Side-chain changes in a nanobody directed at a GNAT family acetyltransferase

The nanobody covers a largely helical surface of its target, a GNAT family acetyltransferase from Bacillota. A helix near the start of the target chain presents aspartate, tyrosine and leucine side chains, and neighboring strands, loops and helices add hydrophobic patches and several glutamates. All structures and outcomes described here are computed predictions, and none has been tested experimentally.

Target sequence: MKFEPIDIKKHRDYIILFRRDSFVVSFGTDEEFGDEEEYLNWIKASASEFPDGFVMAWEDEIPIGQIELTIRKYEGKTIGYTNLYYLIPEKRGLGLGKELHRYALQFFRKHGISEYHLRVSPSNQ

Starting nanobody sequence: DVQLQASGGGSVQAGGSLRLSCVASQNISSFYLMGWYRQVPGSQRERVALITSRVTAYAGSVEGRFTISRDNAKNSIYLQMNNLKPEDSAVYYCRAPRRREYWGQGTQVTVSS

The predicted pose of the binder on its target:
Amino acid sequence: MKFEPIDIKKHRDYIILFRRDSFVVSFGTDEEFGDEEEYLNWIKASASEFPDGFVMAWEDEIPIGQIELTIRKYEGKTIGYTNLYYLIPEKRGLGLGKELHRYALQFFRKHGISEYHLRVSPSNQ
Amino acid sequence: DVQLQASGGGSVQAGGSLRLSCVASQNISSFYLMGWYRQVPGSQRERVALITSRVTAYAGSVEGRFTISRDNAKNSIYLQMNNLKPEDSAVYYCRAPRRREYWGQGTQVTVSS
Repeated sequence: MKFEPIDIKKHRDYIILFRRDSFVVSFGTDEEFGDEEEYLNWIKASASEFPDGFVMAWEDEIPIGQIELTIRKYEGKTIGYTNLYYLIPEKRGLGLGKELHRYALQFFRKHGISEYHLRVSPSNQ
Repeated sequence: DVQLQASGGGSVQAGGSLRLSCVASQNISSFYLMGWYRQVPGSQRERVALITSRVTAYAGSVEGRFTISRDNAKNSIYLQMNNLKPEDSAVYYCRAPRRREYWGQGTQVTVSS
């Protein structure tokens, strides 16, 4: 599994469908996904600050997942957040969630973050 | 490499229906995402409908009128287009994206008022 920064121009369709399926997994529906352009603009803005927090997971030629990580100040502390851990259905239940988690921990360590709120995706259980 | 052949285009009156087909040269069960796109001369290609093993997505302008479907046994995806409008006139392309972008040659749809 190889992690590369999200390319909105090339992979818009994957980015949207991965996020919609994450809503289906978490909420049983993607009706609360909201506006696609607002989501993509949020990625673009957030990735400009920390590009390595917004990555697509690849197996050779196929995108198989996505990670979205943010760093925010809260009450004078700098805290990490996992906004998305996603794997396509065909790659769930194979232990690949550990690789997503390892990437997130390395990202937070690289940026000096010791306090973070990680969400375990149902696809990784 | 994968070859995609789109067919089923033609001329219809507004309010009519067409069904597009796209046949792949390889087993499509190995593709997670497939889709239909369209282009009018002088414009960029635009998304019409996407399908995965789990979800579909549609452009707002076609939602409720168009239905994408997938038949892995026939190595095909389809686009059922109902209640066609003149603004639906375009060349329709199928796509089976990987790291490299790969497109079919397209099929012309012309809707007269």

Residues are numbered sequentially along each chain, without an antibody numbering scheme. Each mutant is made from the current lead, the best design up to that point, and is compared with it. All changes are in the binder.

The first mutant combines Y to F at position 32 in CDR1 with R to K at position 95 in CDR3. Y32 rests against target F18, I88 and P89 and hydrogen bonds to Y86, while R95 forms a salt bridge with target D13. The predicted effect on binding is unfavorable. No reliable binding pose emerges, and the loss of the hydroxyl cannot be separated from the loss of the guanidinium group.

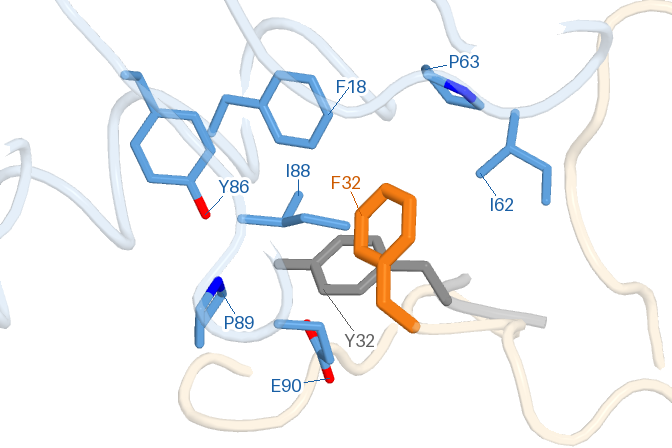
Y to F at position 32, with the old side chain gray, the new one orange and target residues, including F18, Y86 and I88, blue. These views use one predicted model apiece and draw its polar contacts as dashes; the text counts only contacts that most of the models share.

The next mutant carries S to N at position 53 in CDR2 and R to S at position 98 in CDR3. S53 hydrogen bonds to target E90, and R98 lies against target E61. With these changes, the binder's predicted interaction roughly matches that of the current lead. N53 only grazes target E90, and S98 skims target H11, Y14, W58 and E61. The original contacts appear to contribute little in this setting, and the starting design is kept.

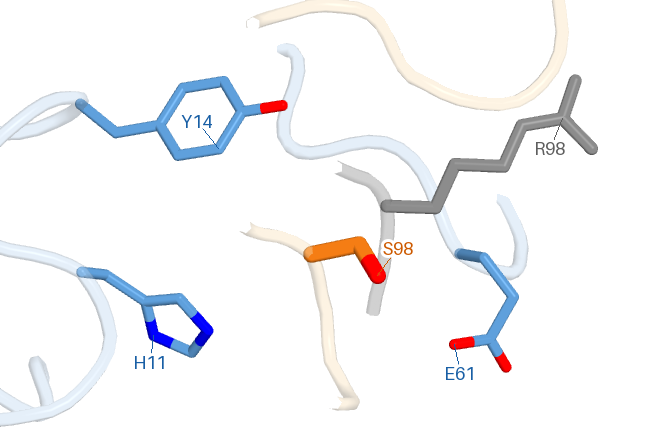
R to S at position 98, with target H11, Y14 and E61.

P to Q at position 97 replaces a CDR3 residue that lies against target Y14 and hydrogen bonds to it through the backbone. The change is predicted to stabilize the complex, and this mutant becomes the current lead. Q97 keeps those contacts and adds a hydrogen bond to the backbone of target K10, while the backbone of binder R99 gains one to target H11. Glutamine probably helps by offering the helix a polar group that proline lacks.

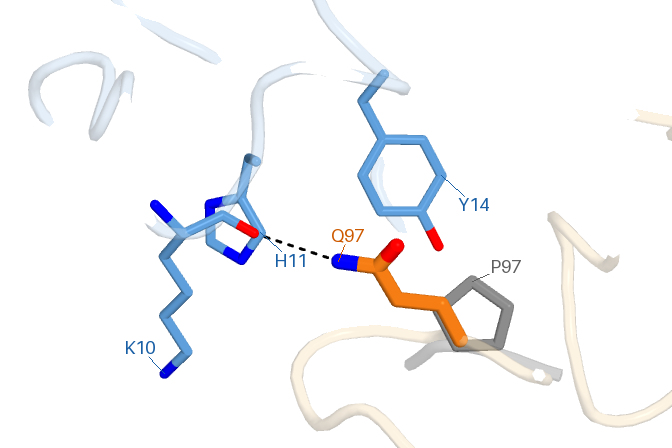
P to Q at position 97, with target K10, H11 and Y14.

L to G at position 33 in CDR1 is paired with L to W at position 50 in CDR2. Both leucines touch target D13, and L33 also meets target Y14. The computed effect is strongly unfavorable. The binder cannot be placed with confidence. Glycine may leave a cavity over the helix and tryptophan may crowd it, but their effects are not separated.

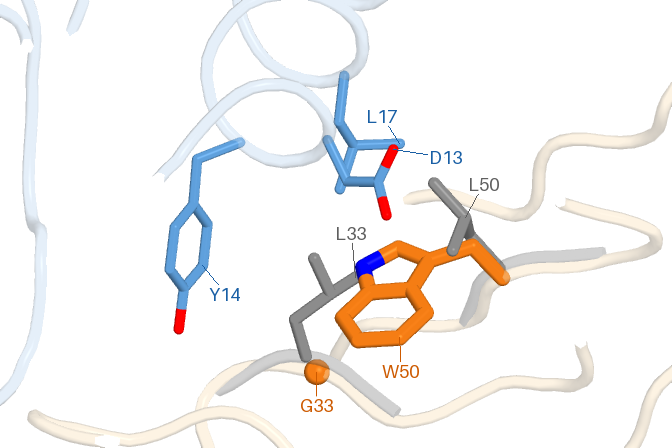
L to G at position 33 and L to W at position 50, overlaid on the earlier pose with target D13, Y14 and L17.

A to L at position 57 enlarges a CDR2 side chain that hardly reaches target L17. Carrying it, the binder is predicted to interact more strongly than the current lead, and the change is carried forward. L57 settles against target L17 and R20, and binder Y32 gains contact with target P63. The longer side chain likely buries nonpolar surface that alanine leaves exposed.

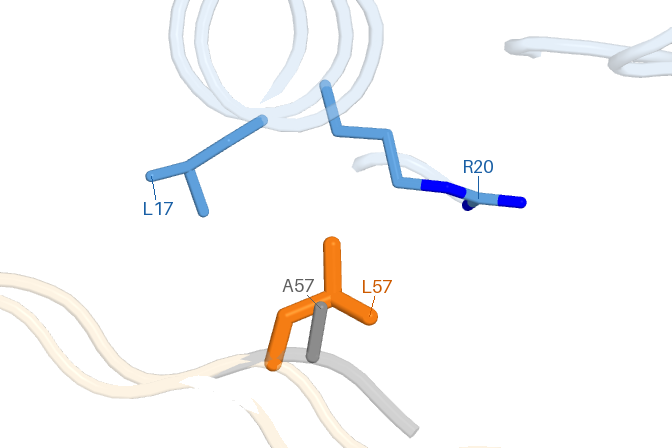
A to L at position 57, with target L17 and R20.

R to F at position 99 alters a CDR3 residue that forms salt bridges with target E4 and E61, lies against W58 and E61, and makes backbone-mediated hydrogen bonds with H11 and D60. The change greatly destabilizes the modelled complex. No dependable pose remains. Phenylalanine could in principle stack on target W58, but it cannot pair with the surrounding carboxylates, which probably explains the loss.

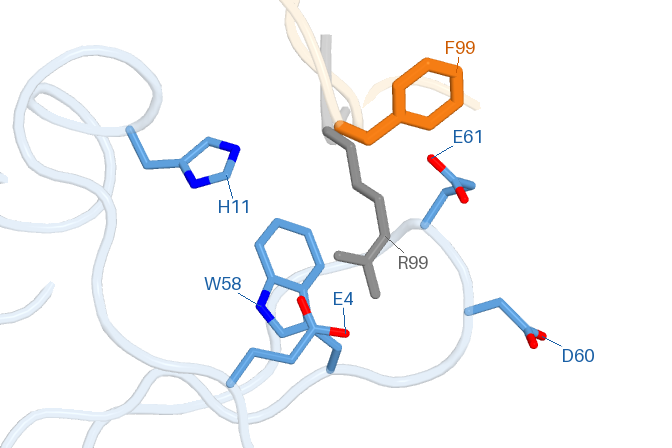
R to F at position 99, overlaid on the earlier pose with target E4, W58, D60 and E61.

Another mutant joins L to G at position 50 with R to E at position 98. L50 touches target D13, while R98 contacts target E61 and hydrogen bonds through its backbone to target Y14. The pair is predicted to be highly unfavorable. The binder's placement becomes uncertain. Repulsion between the new glutamate and target E61 is a plausible cause, as is the loss of leucine packing.

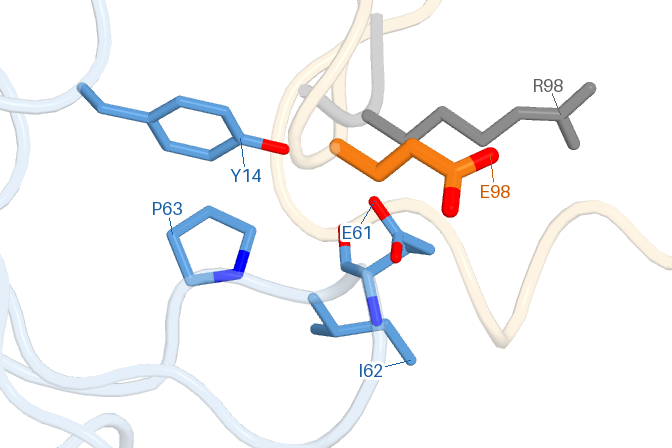
R to E at position 98, with target Y14, E61, I62 and P63.

L to A at position 57 is tested with Q to E at position 97. L57 covers target L17 and R20, and Q97 engages target Y14 and the K10 backbone. With both changes, the computed interaction is far weaker than that of the current lead. The mutant has no well-defined pose. Because an earlier lead docks with alanine at position 57, suspicion falls mainly on glutamate, which lacks the amide hydrogen bond donor and brings negative charge to an acidic surface.

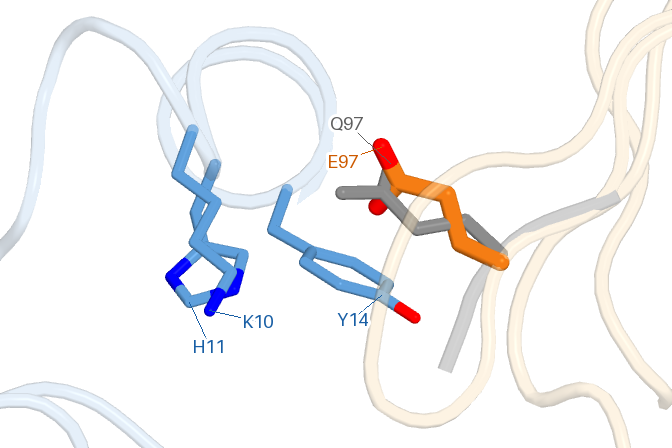
Q to E at position 97, overlaid on the earlier pose with target K10, H11 and Y14.

L to F at position 33 places an aromatic ring where leucine meets target D13 and Y14. The change is predicted to destabilize the complex. The binder shifts, and F33 contacts target Y14, L17, F18, I62 and P63. Although other contacts also form, binder Y37 loses its hydrogen bond to target D13, and binder Y32 leaves target Y14 and P63. The ring seems to make room for itself at its neighbors' expense.

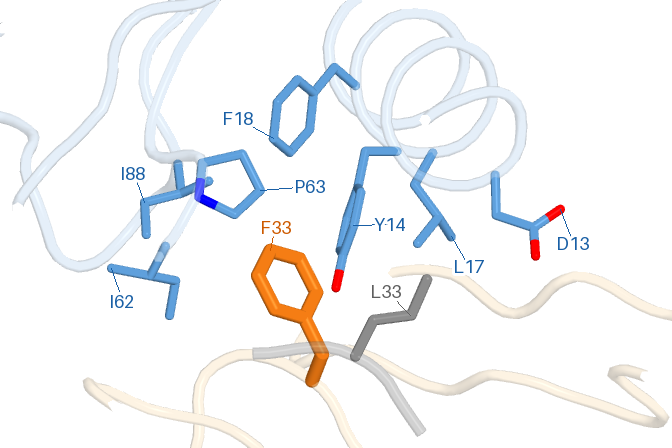
L to F at position 33, with target residues including D13, Y14, L17 and F18.

Y to W at position 32 enlarges a ring that now sits among target Y14, I62, P63 and I88. The modelled effect on binding is strongly unfavorable. In a shifted pose, W32 touches target Y14, L17, F18, I88 and E90. Binder S53 loses its hydrogen bond to target E90, and binder R54 loses its packing against target P89 and E90. The bulkier indole probably pries this part of CDR2 away.

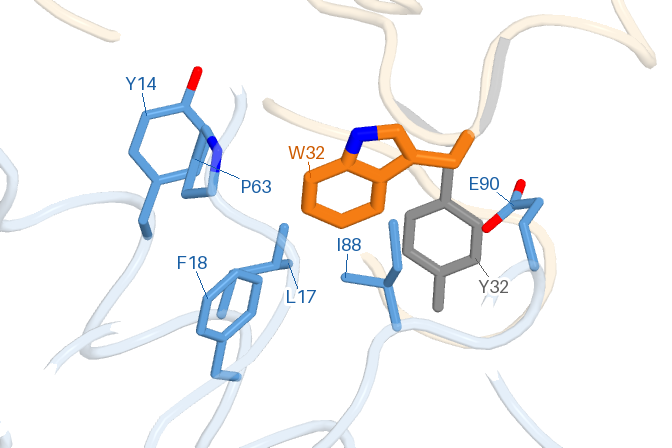
Y to W at position 32, with the earlier binder overlaid on the new pose beside target Y14, F18, I88 and E90.

S to D at position 30 changes a CDR1 residue that only brushes target I62. The mutant's predicted interaction is about as strong as that of the current lead, which stays in place. D30 makes the same marginal contact, so the added charge is probably too peripheral to matter.

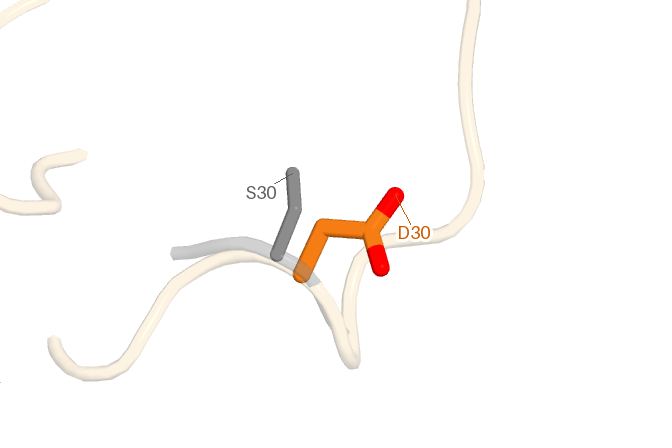
S to D at position 30, with no target residue close enough to be drawn.

R to Y at position 95 replaces the arginine that forms a salt bridge with target D13. The change leaves the computed stability of the complex essentially unchanged and is not kept. Y95 hydrogen bonds to target D13, and binder Y32 loses contact with target P63. A neutral donor can apparently stand in for the charge, provided it reaches the aspartate.

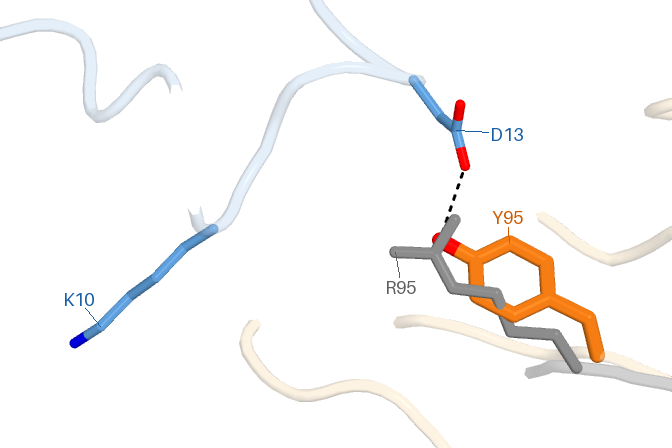
R to Y at position 95, with target K10 and D13.

S to Y at position 30 is combined with R to Y at position 100 in CDR3. S30 has only glancing contact with target I62, as does R100 with target K10. The predicted effect is favorable, and both changes pass into the current lead. Neither tyrosine touches the target consistently. Binder Y32 gains packing and a hydrogen bond with target E90 while leaving P63, and a hydrogen bond to the target D60 backbone passes from binder R99 to R98. The benefit may be indirect, but the contacts do not clearly explain it or single out either change.

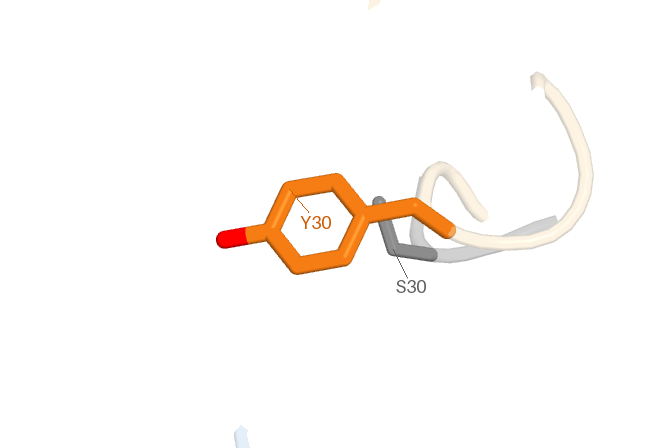
S to Y at position 30, with no target residue near enough to be shown.

L to F at position 33 is next paired with R to G at position 98. L33 rests on target D13 and Y14. R98 now lies against target E61 and I62 and hydrogen bonds to Y14 and the D60 backbone. Carrying both changes, the binder is expected to interact far more weakly than the current lead. No trustworthy pose is found. The crowding inferred earlier for phenylalanine may be compounded by a looser CDR3.

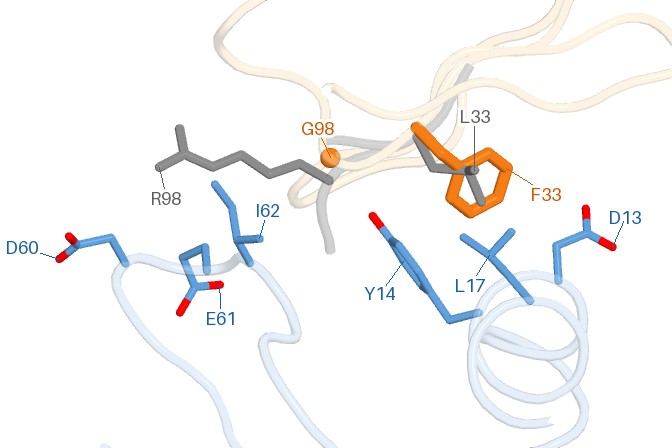
R to G at position 98 and L to F at position 33, overlaid on the earlier pose with target D13, Y14, D60 and E61.

Y to W at position 58 in CDR2 accompanies R to Q at position 99. Binder Y58 scarcely meets target R20, whereas R99 pairs with target E4 and E61 and leans on target W58. Together the changes severely destabilize the predicted complex. The binding geometry is unresolved. Loss of the positive charge would fit the result with phenylalanine at position 99, although the new tryptophan may also contribute.

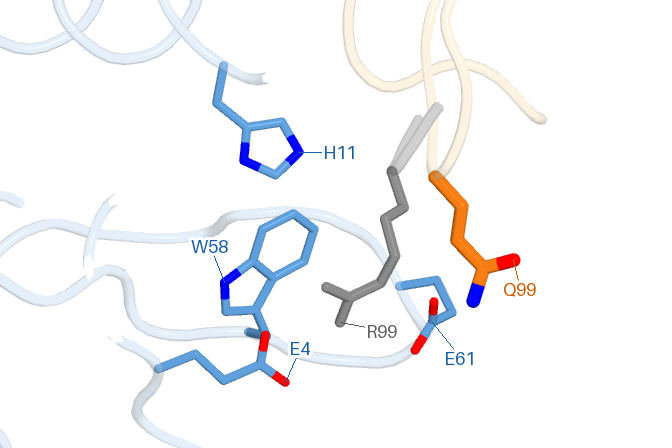
R to Q at position 99, overlaid on the earlier pose with target E4, H11, W58 and E61.

L to F at position 33 is then made alone in the current lead, where leucine still contacts target D13 and Y14. The computed effect is unfavorable. F33 meets target Y14, L17 and F18, and the pose again moves, breaking the hydrogen bonds from binder Y37 to target D13 and from binder Y32 to target E90. The repeated displacement suggests that this site fits leucine better than a larger ring.

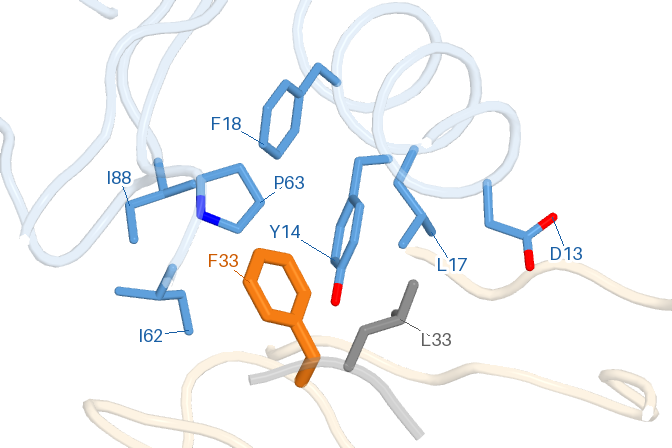
L to F at position 33, with target residues including Y14, L17, F18 and I62.

R to G at position 98, on its own, replaces the residue that engages target Y14, D60, E61 and I62. The binder's predicted interaction is far weaker than that of the current lead. G98 retains only faint contact with target Y14 and E61, although binder T52 gains contact with target L17. Since serine is tolerated here in an earlier double mutant, glycine's flexibility may be the problem, or arginine may matter more now that its contacts have grown.

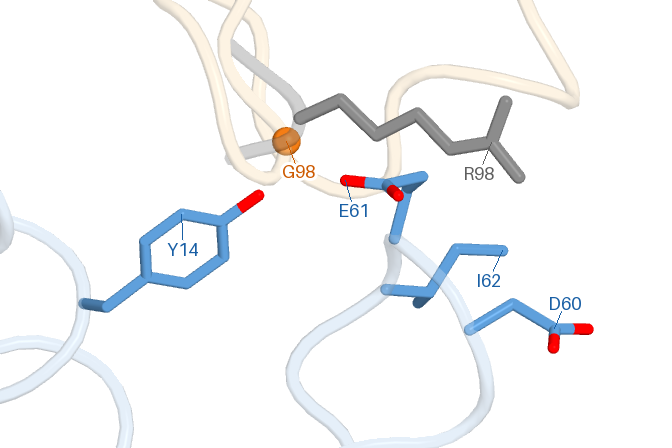
R to G at position 98, with target Y14, D60, E61 and I62.

T to S at position 52 removes a methyl group from a CDR2 residue at the fringe of target L17. The change leaves the modelled complex about as stable as before and is not adopted. S52 has no persistent target contact, suggesting that the methyl group contributes little.

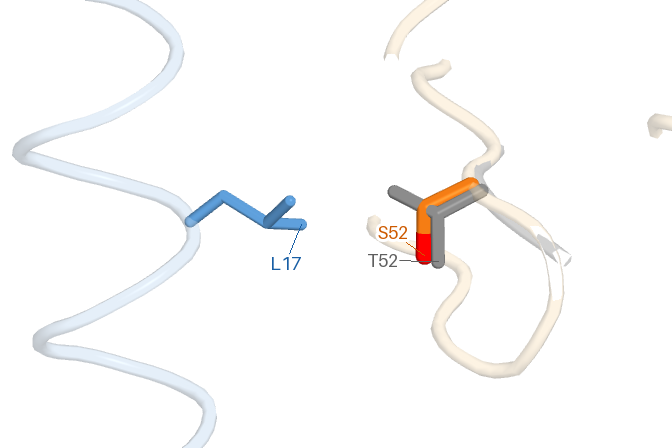
T to S at position 52, with target L17.

The best design overall carries S to Y at position 30, A to L at position 57, P to Q at position 97 and R to Y at position 100. It is predicted to bind far better than the starting nanobody, and its interface is modelled with confidence.

Final nanobody sequence: DVQLQASGGGSVQAGGSLRLSCVASQNISYFYLMGWYRQVPGSQRERVALITSRVTLYAGSVEGRFTISRDNAKNSIYLQMNNLKPEDSAVYYCRAQRRYEYWGQGTQVTVSS

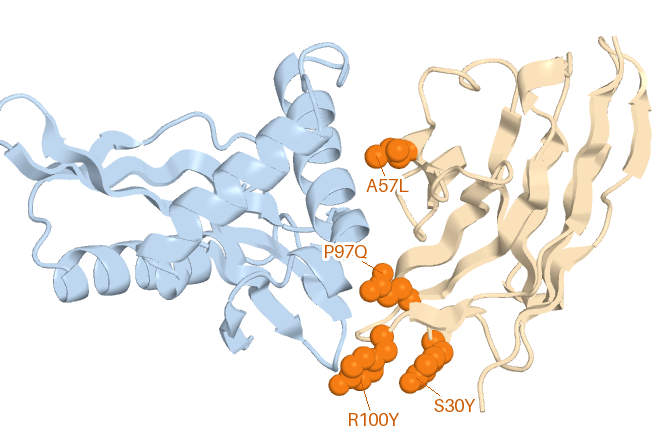
The whole final complex, with the target pale blue, the binder pale orange and the side chains that differ from the start shown as orange spheres.

The predictions favor a binder that meets this target's acidic groups with positive charges and hydrogen bond donors. Arginine at position 99 pairs with target E4 and E61, and arginine at position 98 lies along the neighboring target loop. Binder Y37, R47 and R95 surround target D13, with tyrosine an acceptable alternative at position 95. Along the same helix, glutamine at position 97 reaches the target K10 backbone, and leucine at position 57 covers target L17 and R20. Leucines at positions 33 and 50 and tyrosine at position 32 complete the packing, although position 50 is never varied alone. The peripheral positions 30 and 52 tolerate change, and tyrosines at positions 30 and 100 are favored as a pair. The predictions argue against larger rings at positions 32 and 33, glycine at position 98 and loss of the charge at position 99, and, less certainly, against glutamate at positions 97 and 98. Added bulk is favored where it closes a gap without displacing the binder's existing polar contacts.